# Mutations in an antibody Fv designed against molybdopterin-guanine dinucleotide biosynthesis protein B

The target was molybdopterin-guanine dinucleotide biosynthesis protein B from Euryarchaeota.

Target sequence: MKVIAVVGTKKTGKTTLVEALVRSLAKHGKVGTVKNMVDHPVDRGDTRRHFDAGADVVIGLGEARLLVRRDRGDLESALAELEREGMDYAVVEGFKNSSLFKIVMADIEVSNMVRRVRLPEVDEDLVAELAEMVRGMEDYKTAG

Starting Fv, numbered sequentially along each chain: VH: QVQLQESGPGLVKPSETLSLTCTVSGFPYTKYYDHWVRQAPGKGLEWLGVIDYDGDTSYNTPFTSRLTISVDTSKNQFSLKLSSVTAADTAVYYCARWSPSHRAHWGQGTLVTVSS VL: EIVLTQSPDFQSVTPKEKVTITCRASQSVVFVLHWYQQKPDQSPKLLIKVAFLRASGIPSRFSGSGSGTDFTLTINSLEAEDAATYYCQQILSTPHTFGQGTKLEIK

This is the structural model for those sequences.
């Protein structure tokens, strides 16, 4: 499974680039995503009430299957789950302090940066180049 | 169809200012990075500096006091000025424009000789 | 500043042989490194981008590998037209330094 992170600060266009990358990579294989949601609430509405009441697992069946587990796990466990699900690519939004290779959308210093990108530069040609890079990367080695 | 052409004097006297202009045609993007690279006779490539489409510059450390790179978007040109030249500044000077998608376009290079 | 050191500086080679050129960075550039070919009196030509991707129109006999500080350009079956000087360049951070070059000549 090839893994790339997109990192930056608020309003730098991370989600815009993640969406474009997912759309491009999905032409070539199965794509999973992981998002760092530390500043975001768990699901809302009735399923949130079930969770707040102490449910360890909540399942919602609607247009898609929603699964919420009280054990959030970590980045490594999320990537291992995507690999077990047969994903060819994983695009990670956030986790700027991880050891992942990163496309950086802000003036921040991170380990394993492979490209700095400014939102106004994002177009079809750039996305195609980034997707080609991801497809050529070595497989990510998960701990298990 | 994208073309870069260096222009300027081929001979410059010591202590004077070396001035070159790169004219770009056929470049279809509005976002770009304009570089200057030089090569002394029989030597390797030396990166001099870059200016982006917002006018932000970065210069190689030995040149920070002598080098100015500028862009004229209305003329689709960018320029190099290197002050206080010596014989060590004799080189072929290349201009290059990079798109954000790593499409690099190089000029053919122009020899500048520093001699009295 | 990131210093790139190539090896060898010069190599005399026989056609159809495999040629390996190395580039070592003074600190990690992850894989953000380009390889160029320059023939006499010509501008540099991009061969390999981001350590491993061939640029458009580059023959399959050219390949690149490596990450971190150690990088390799390989020519699998050398042709006479491959006689040139080869440079690595890091583009991770400014200044975008070049290696000193590796000159290949045909025996």
């Amino acid at each position: 499974m090839k893994v790339i992170a997109v990192v930056g600060t608020k309003k730098t266009g991370k989600t815009t680039l993640v969406e474009a990358l997912v759309r491009s990579l999905a032409k070539h294989g199965k794509v999973g995503t992981v998002k760092n949601m530390v500043d975001h609430p768990v699901d809302r509405g009735d399923t949130r009430r079930h969770f707040d009441a102490g449910a360890d697992v909540v399942i919602g069946l609607g247009e898609a299957r929603l699964l919420v587990r009280r054990d959030r796990g970590d980045l490594e466990s999320a990537l291992a789950e995507l690999e077990r699900e047969g994903m060819d690519y994983a695009v990670v939004e956030g986790f700027k302090n991880s050891s992942l290779f990163k496309i950086v959308m802000a003036d921040i210093e991170v380990s394993n940066m492979v490209r700095r990108v400014r939102l106004p530069e994002v177009d079809e040609d750039l996305v195609a180049e980034l997707a080609e890079m991801v497809r050529g990367m070595e497989d990510y080695k998960t701990a298990g | 169809q994208v073309q870069l052409q260096e222009s300027g004097p081929g001979l410059v006297k010591p202590s004077e200012t070396l001035s070159l202009t790169c004219t770009v045609s056929g470049f279809p993007y509005t976002k770009y990075y304009d570089h200057w690279v030089r090569q002394a006779p029989g030597k390797g490539l030396e990166w001099l500096g870059v200016i982006d489409y917002d006018g932000d510059t970065s210069y190689n450390t030995p040149f920070t006091s002598r080098l100015t790179i500028s862009v004229d978007t209305s003329k689709n040109q960018f320029s190099l000025k290197l002050s206080s030249v010596t014989a060590a500044d004799t080189a072929v000077y290349y201009c290059a424009r990079w798109s954000p998608s790593h499409r690099a376009h190089w000029g053919q290079g122009t020899l500048v000789t520093v001699s009295s | 500043e990131i210093v790139l050191t190539q090896s060898p500086d010069f190599q005399s080679v026989t056609p159809k042989e495999k040629v390996t050129i190395t580039c070592r960075a003074s600190q990690s550039v992850v894989f953000v490194l380009h390889w160029y070919q320059q023939k006499p009196d010509q501008s540099p030509k991009l061969l390999i981008k981001v350590a491993f991707l061939r640029a458009s129109g580059i023959p399959s006999r050219f390949s690149g590998s490596g990450s971190g500080t150690d990088f390799t350009l390989t020519i699998n079956s050398l042709e006479a037209e491959d006689a040139a000087t080869y440079y690595c360049q890091q583009i991770l951070s400014t200044p975008h330094t070049f290696g000193q070059g590796t000159k290949l000549e045909i025996k």

All structures and changes in binding described here were computational predictions, and none was checked by experiment.

## 1. Light-chain F52->E

The mutation F52->E, in light-chain CDR-L2, was predicted to be strongly deleterious relative to the starting design, which remained the incumbent. The phenylalanine had rested against target G136 and M137, where a glycine and a flexible, nonpolar methionine offered a suitable surface for a flat ring. The variant could not be placed reliably on the target, so the cause had to be inferred: glutamate probably sacrificed this packing and brought a charge to a hydrophobic patch.

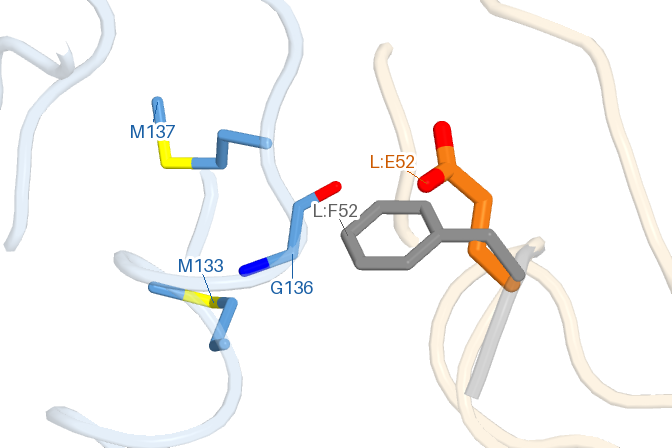
Light-chain F52->E overlaid on the incumbent's pose, with the old side chain in gray, the new one in orange, and target M133, G136 and M137 in blue. The close-ups each come from a single predicted structure, whose polar contacts are dashed; only those that persist from model to model count as bonds in the text.

## 2. Light-chain F52->N

Light-chain F52->N came out far behind the incumbent in the prediction. No dependable model of the complex emerged to show what replaced the ring's contacts with target G136 and M137. Because asparagine is neutral, charge alone could not explain both results at this position. The simpler reading was that the site needed a large nonpolar surface, which neither polar residue supplied.

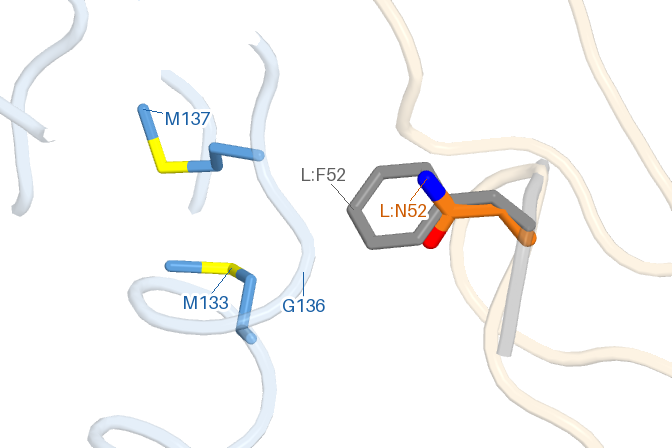
Light-chain F52->N overlaid on the incumbent's pose, with target M133, G136 and M137.

## 3. Light-chain F31->R

With F31->R in light-chain CDR-L1, the modelled interface deteriorated sharply. The original ring had lain against a hydrophobic cluster formed by target F101, V114, M133 and M137. The arginine's contacts could not be established, but its charged tip would be costly to withdraw from water among such neighbours, which probably accounted for the decline.

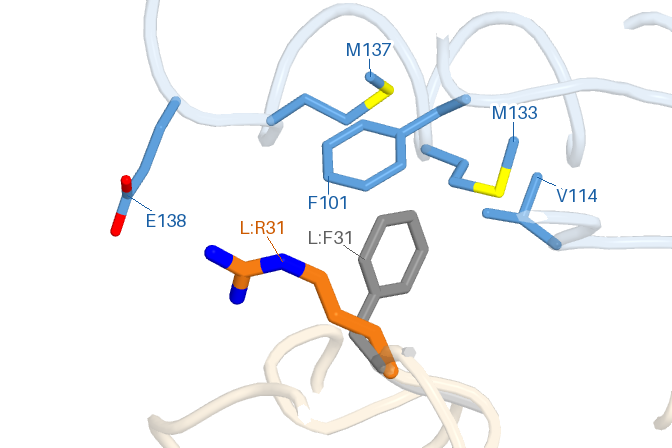
Light-chain F31->R superimposed on the incumbent's pose, beside target F101, V114, M133, M137 and E138.

## 4. Heavy-chain Y33->L

Heavy-chain Y33->L, in CDR-H1, was predicted to be severely damaging. The tyrosine had formed hydrogen bonds with target R118 and E121 while also leaning against E121. Leucine is hydrophobic but has neither a hydroxyl nor a flat ring. Although the variant's binding mode was uncertain, the result suggested that this charged part of the target called for more than nonpolar bulk.

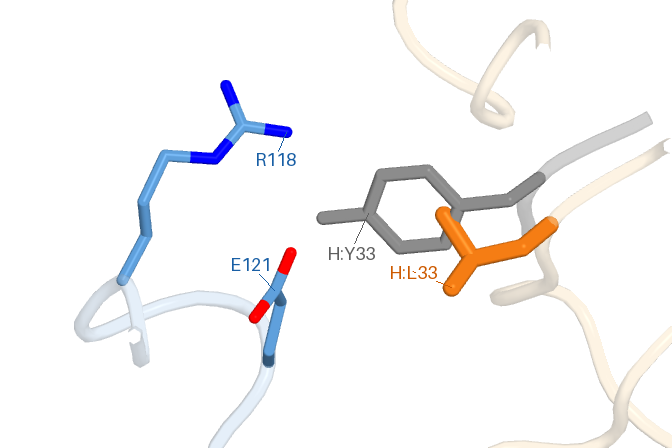
Heavy-chain Y33->L, shown with target R118 and E121.

## 5. Heavy-chain Y29->D

The variant carrying Y29->D in heavy-chain CDR-H1 was far inferior by the score. In the incumbent, the tyrosine made a hydrogen bond to target D125, whereas the variant gave no trustworthy structure. Aspartate is much shorter and, when ionized, cannot donate such a bond. It may also have been repelled by the acidic residue that the tyrosine had engaged.

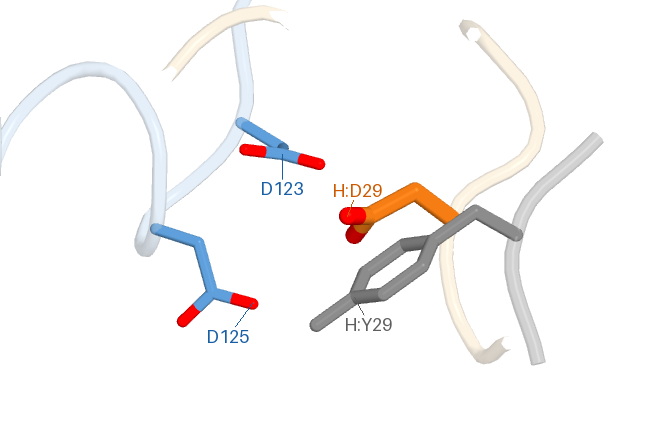
Heavy-chain Y29->D laid onto the incumbent's pose, with target D123 and D125.

## 6. Heavy-chain P100->R

In heavy-chain CDR-H3, P100->R was predicted to be highly deleterious. The proline had sat against target E121, and its backbone had accepted a hydrogen bond from target R115. An arginine might seem a natural partner for the glutamate, but no reliable arrangement of the complex was found. Proline restricts backbone geometry, so its removal plausibly disturbed the loop shape that presented the hydrogen bond.

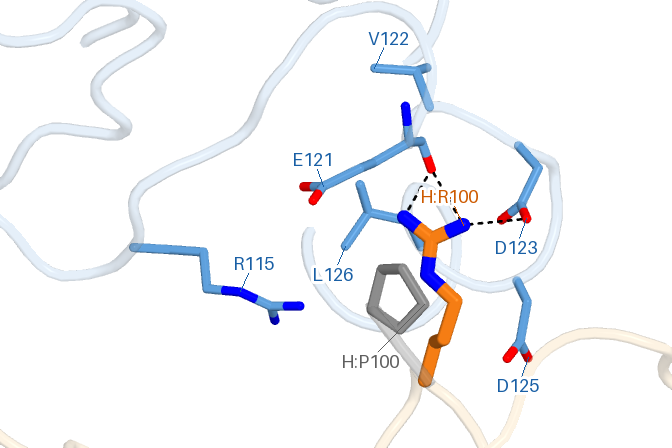
Heavy-chain P100->R among target R115, E121, V122, D123, D125 and L126.

## 7. Heavy-chain S101->R

Heavy-chain S101->R, also in CDR-H3, came out well behind in the prediction, and by a large margin. The small serine had fitted against target D125, but where the arginine would lie remained unresolved. The acidic surroundings suited a positive charge in principle, so a lack of room for the long side chain was a likely explanation.

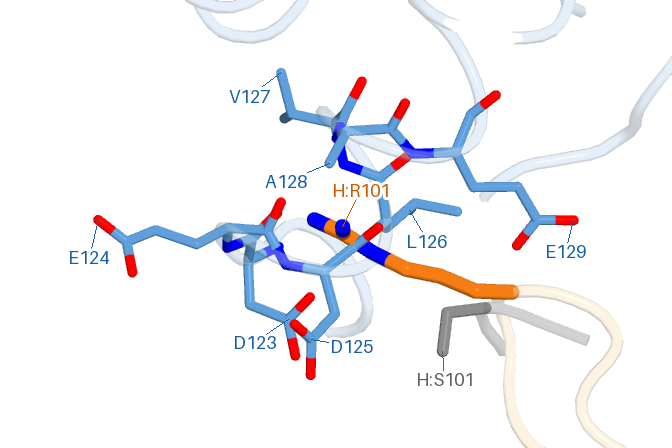
Heavy-chain S101->R overlaid on the incumbent's pose, along target residues D123 to E129.

## 8. Heavy-chain Y53->N

The modelled interface deteriorated greatly with Y53->N in heavy-chain CDR-H2. This tyrosine had engaged target R118 and E121 through both hydrogen bonding and close packing. The variant yielded no credible complex for comparison. Asparagine can form hydrogen bonds, but it probably lacked the reach and surface area to serve these long target side chains.

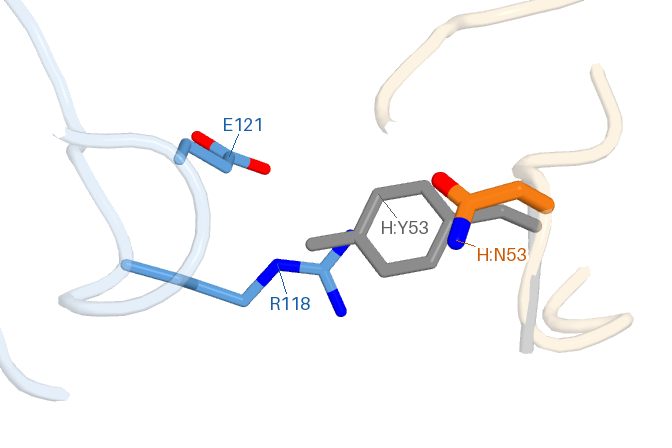
Heavy-chain Y53->N superimposed on the incumbent's pose, with target R118 and E121.

## 9. Heavy-chain Y53->H

Heavy-chain Y53->H was predicted to be very damaging. Histidine retained an aromatic ring and the capacity for hydrogen bonding, yet the model was too uncertain to show it taking over the contacts with target R118 and E121. Together with the asparagine variant, this implied that the length of tyrosine and the placement of its hydroxyl mattered.

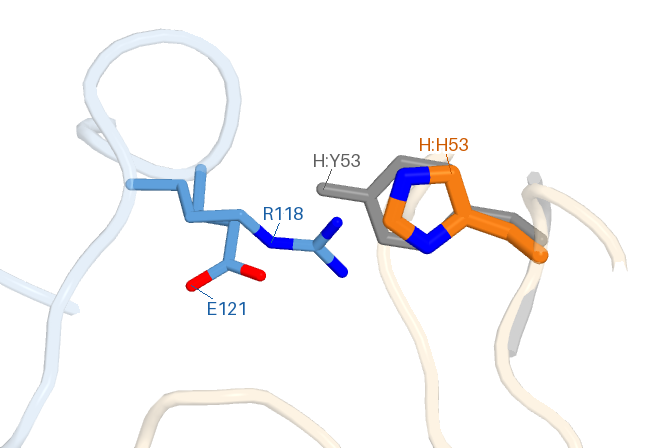
Heavy-chain Y53->H laid onto the incumbent's pose, beside target R118 and E121.

## 10. Light-chain K49->A

The framework mutation K49->A in the light chain was greatly inferior by the score, leaving the starting design as the incumbent. The lysine had made only glancing contact with target E129 and E132, and the alanine variant could not be positioned with any certainty. Such marginal contacts did not explain so large an effect. Longer-range attraction to the glutamates, or support for the neighbouring binder loops, may have been lost.

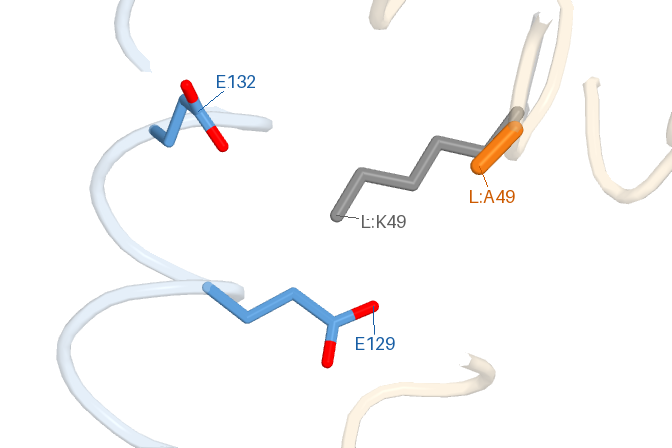
Light-chain K49->A overlaid on the incumbent's pose, with target E129 and E132.

## 11. Light-chain F31->L

Light-chain F31->L was predicted to be beneficial, and this variant became the incumbent. Phenylalanine at this CDR-L1 position had touched target F101, V114, M133 and M137, whereas leucine kept only the contacts with F101 and V114. The contacts alone therefore did not account for the gain. Given the result with arginine, the site appeared to require hydrophobic character, with the smaller, branched leucine perhaps fitting more easily than a rigid ring.

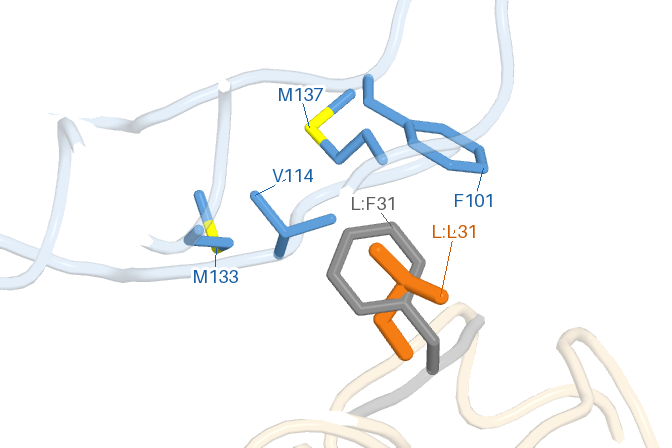
Light-chain F31->L, shown with target F101, V114, M133 and M137.

## 12. Heavy-chain D56->R

Added to the incumbent carrying light-chain L31, heavy-chain D56->R came out ahead in the prediction and was carried forward. The aspartate, in CDR-H2, had made no persistent contact with the target. The arginine lay near target R118, a pairing of like charges that would ordinarily be unfavorable and offered no explanation for the result.

Elsewhere, light-chain K49 settled against target E129. The benefit may thus have been indirect, or may have come from removing a negative charge from a binder that faced a largely acidic surface.

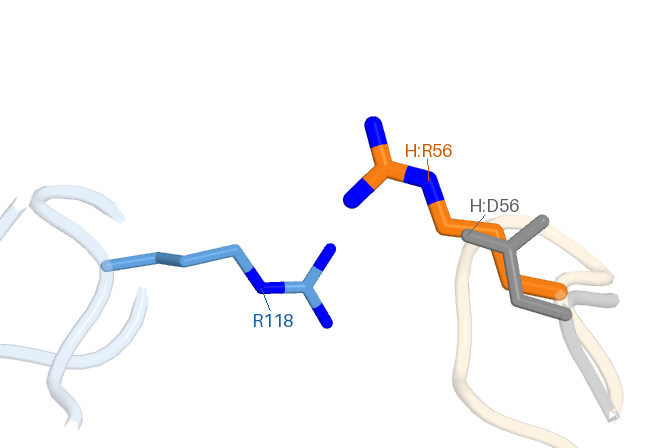
Heavy-chain D56->R, shown with target R118.

## 13. Heavy-chain R56->K

Heavy-chain R56->K was predicted to be neutral, so the incumbent kept its arginine. The lysine lacked the close approach to target R118 and found no stable partner on the target, while heavy-chain K31 lost its contact with target E121. The similar standing of the two basic residues suggested that charge mattered more at this position than any specific contact.

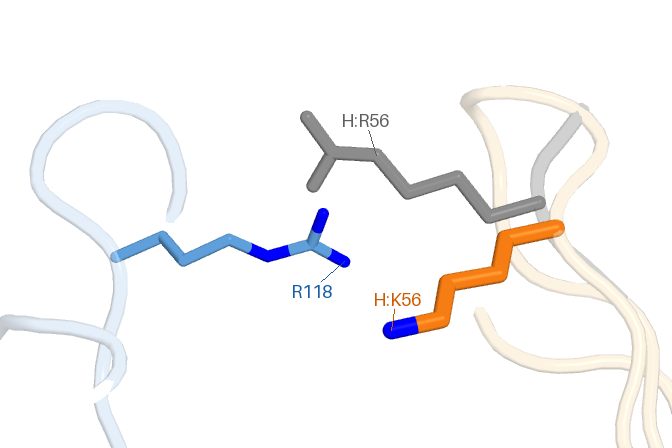
Heavy-chain R56->K, drawn with target R118.

## 14. Light-chain V32->N

With V32->N in light-chain CDR-L1, the modelled interface improved over that of the incumbent, and the mutation was retained. Valine had simply rested against target V114. Asparagine preserved that contact and added a hydrogen bond to the backbone of target M113, in a loop where main-chain groups can be available to a short amide side chain.

Nearby, light-chain L31 gained contact with target M133, while light-chain V50 lost contact with target M133 and light-chain L92 with target M113. The new hydrogen bond plausibly outweighed these losses, although the repacking may also have contributed.

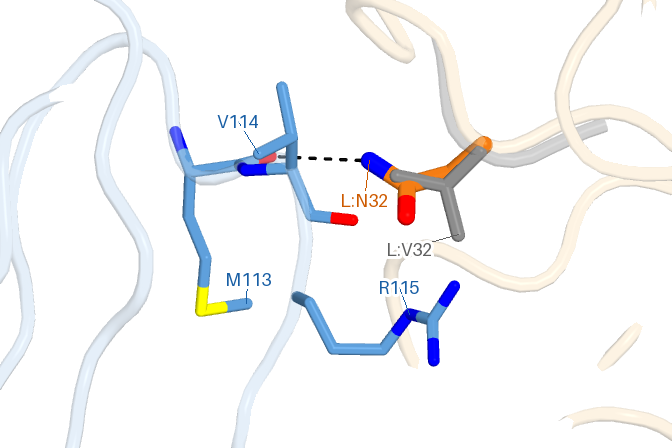
Light-chain V32->N beside target M113, V114 and R115.

## The final design and what the target favored

The best design combined light-chain F31->L and V32->N with heavy-chain D56->R. It came out far ahead of the starting design in the prediction, and its interface was modelled with confidence.

Final Fv: VH: QVQLQESGPGLVKPSETLSLTCTVSGFPYTKYYDHWVRQAPGKGLEWLGVIDYDGRTSYNTPFTSRLTISVDTSKNQFSLKLSSVTAADTAVYYCARWSPSHRAHWGQGTLVTVSS VL: EIVLTQSPDFQSVTPKEKVTITCRASQSVVLNLHWYQQKPDQSPKLLIKVAFLRASGIPSRFSGSGSGTDFTLTINSLEAEDAATYYCQQILSTPHTFGQGTKLEIK

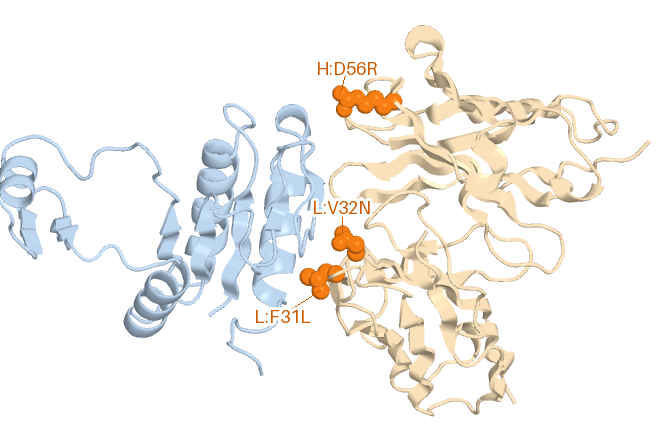
The whole final complex, with the target in pale blue, the binder in pale orange, and the side chains that differ from the start as orange spheres.

On the heavy chain, the predictions favored tyrosines at positions 29, 33 and 53, which reached the charged target residues R118, E121 and D125 with hydrogen bonds. They also favored the compact P100 and S101 in CDR-H3, and either arginine or lysine over aspartate at position 56. Heavy-chain D52 and D54 formed salt bridges with target R118, heavy-chain R103 paired with target D125, and heavy-chain H102 hydrogen-bonded to target R115 and E129, although these binder positions were never varied.

On the light chain, the predictions favored nonpolar side chains against the target's hydrophobic surface: leucine at position 31 for target F101, V114 and M133, and phenylalanine at position 52 for target M133, G136 and M137. Asparagine was preferred at light-chain position 32, where it could bond to the target backbone, and lysine at position 49, which formed a salt bridge with target E129 in the final model.

The predictions argued against placing polar or charged residues at light-chain positions 31 and 52, shortening the heavy-chain interface tyrosines, or removing the light-chain K49 side chain. They also disfavored arginine at heavy-chain positions 100 and 101, despite the acidic target residues nearby.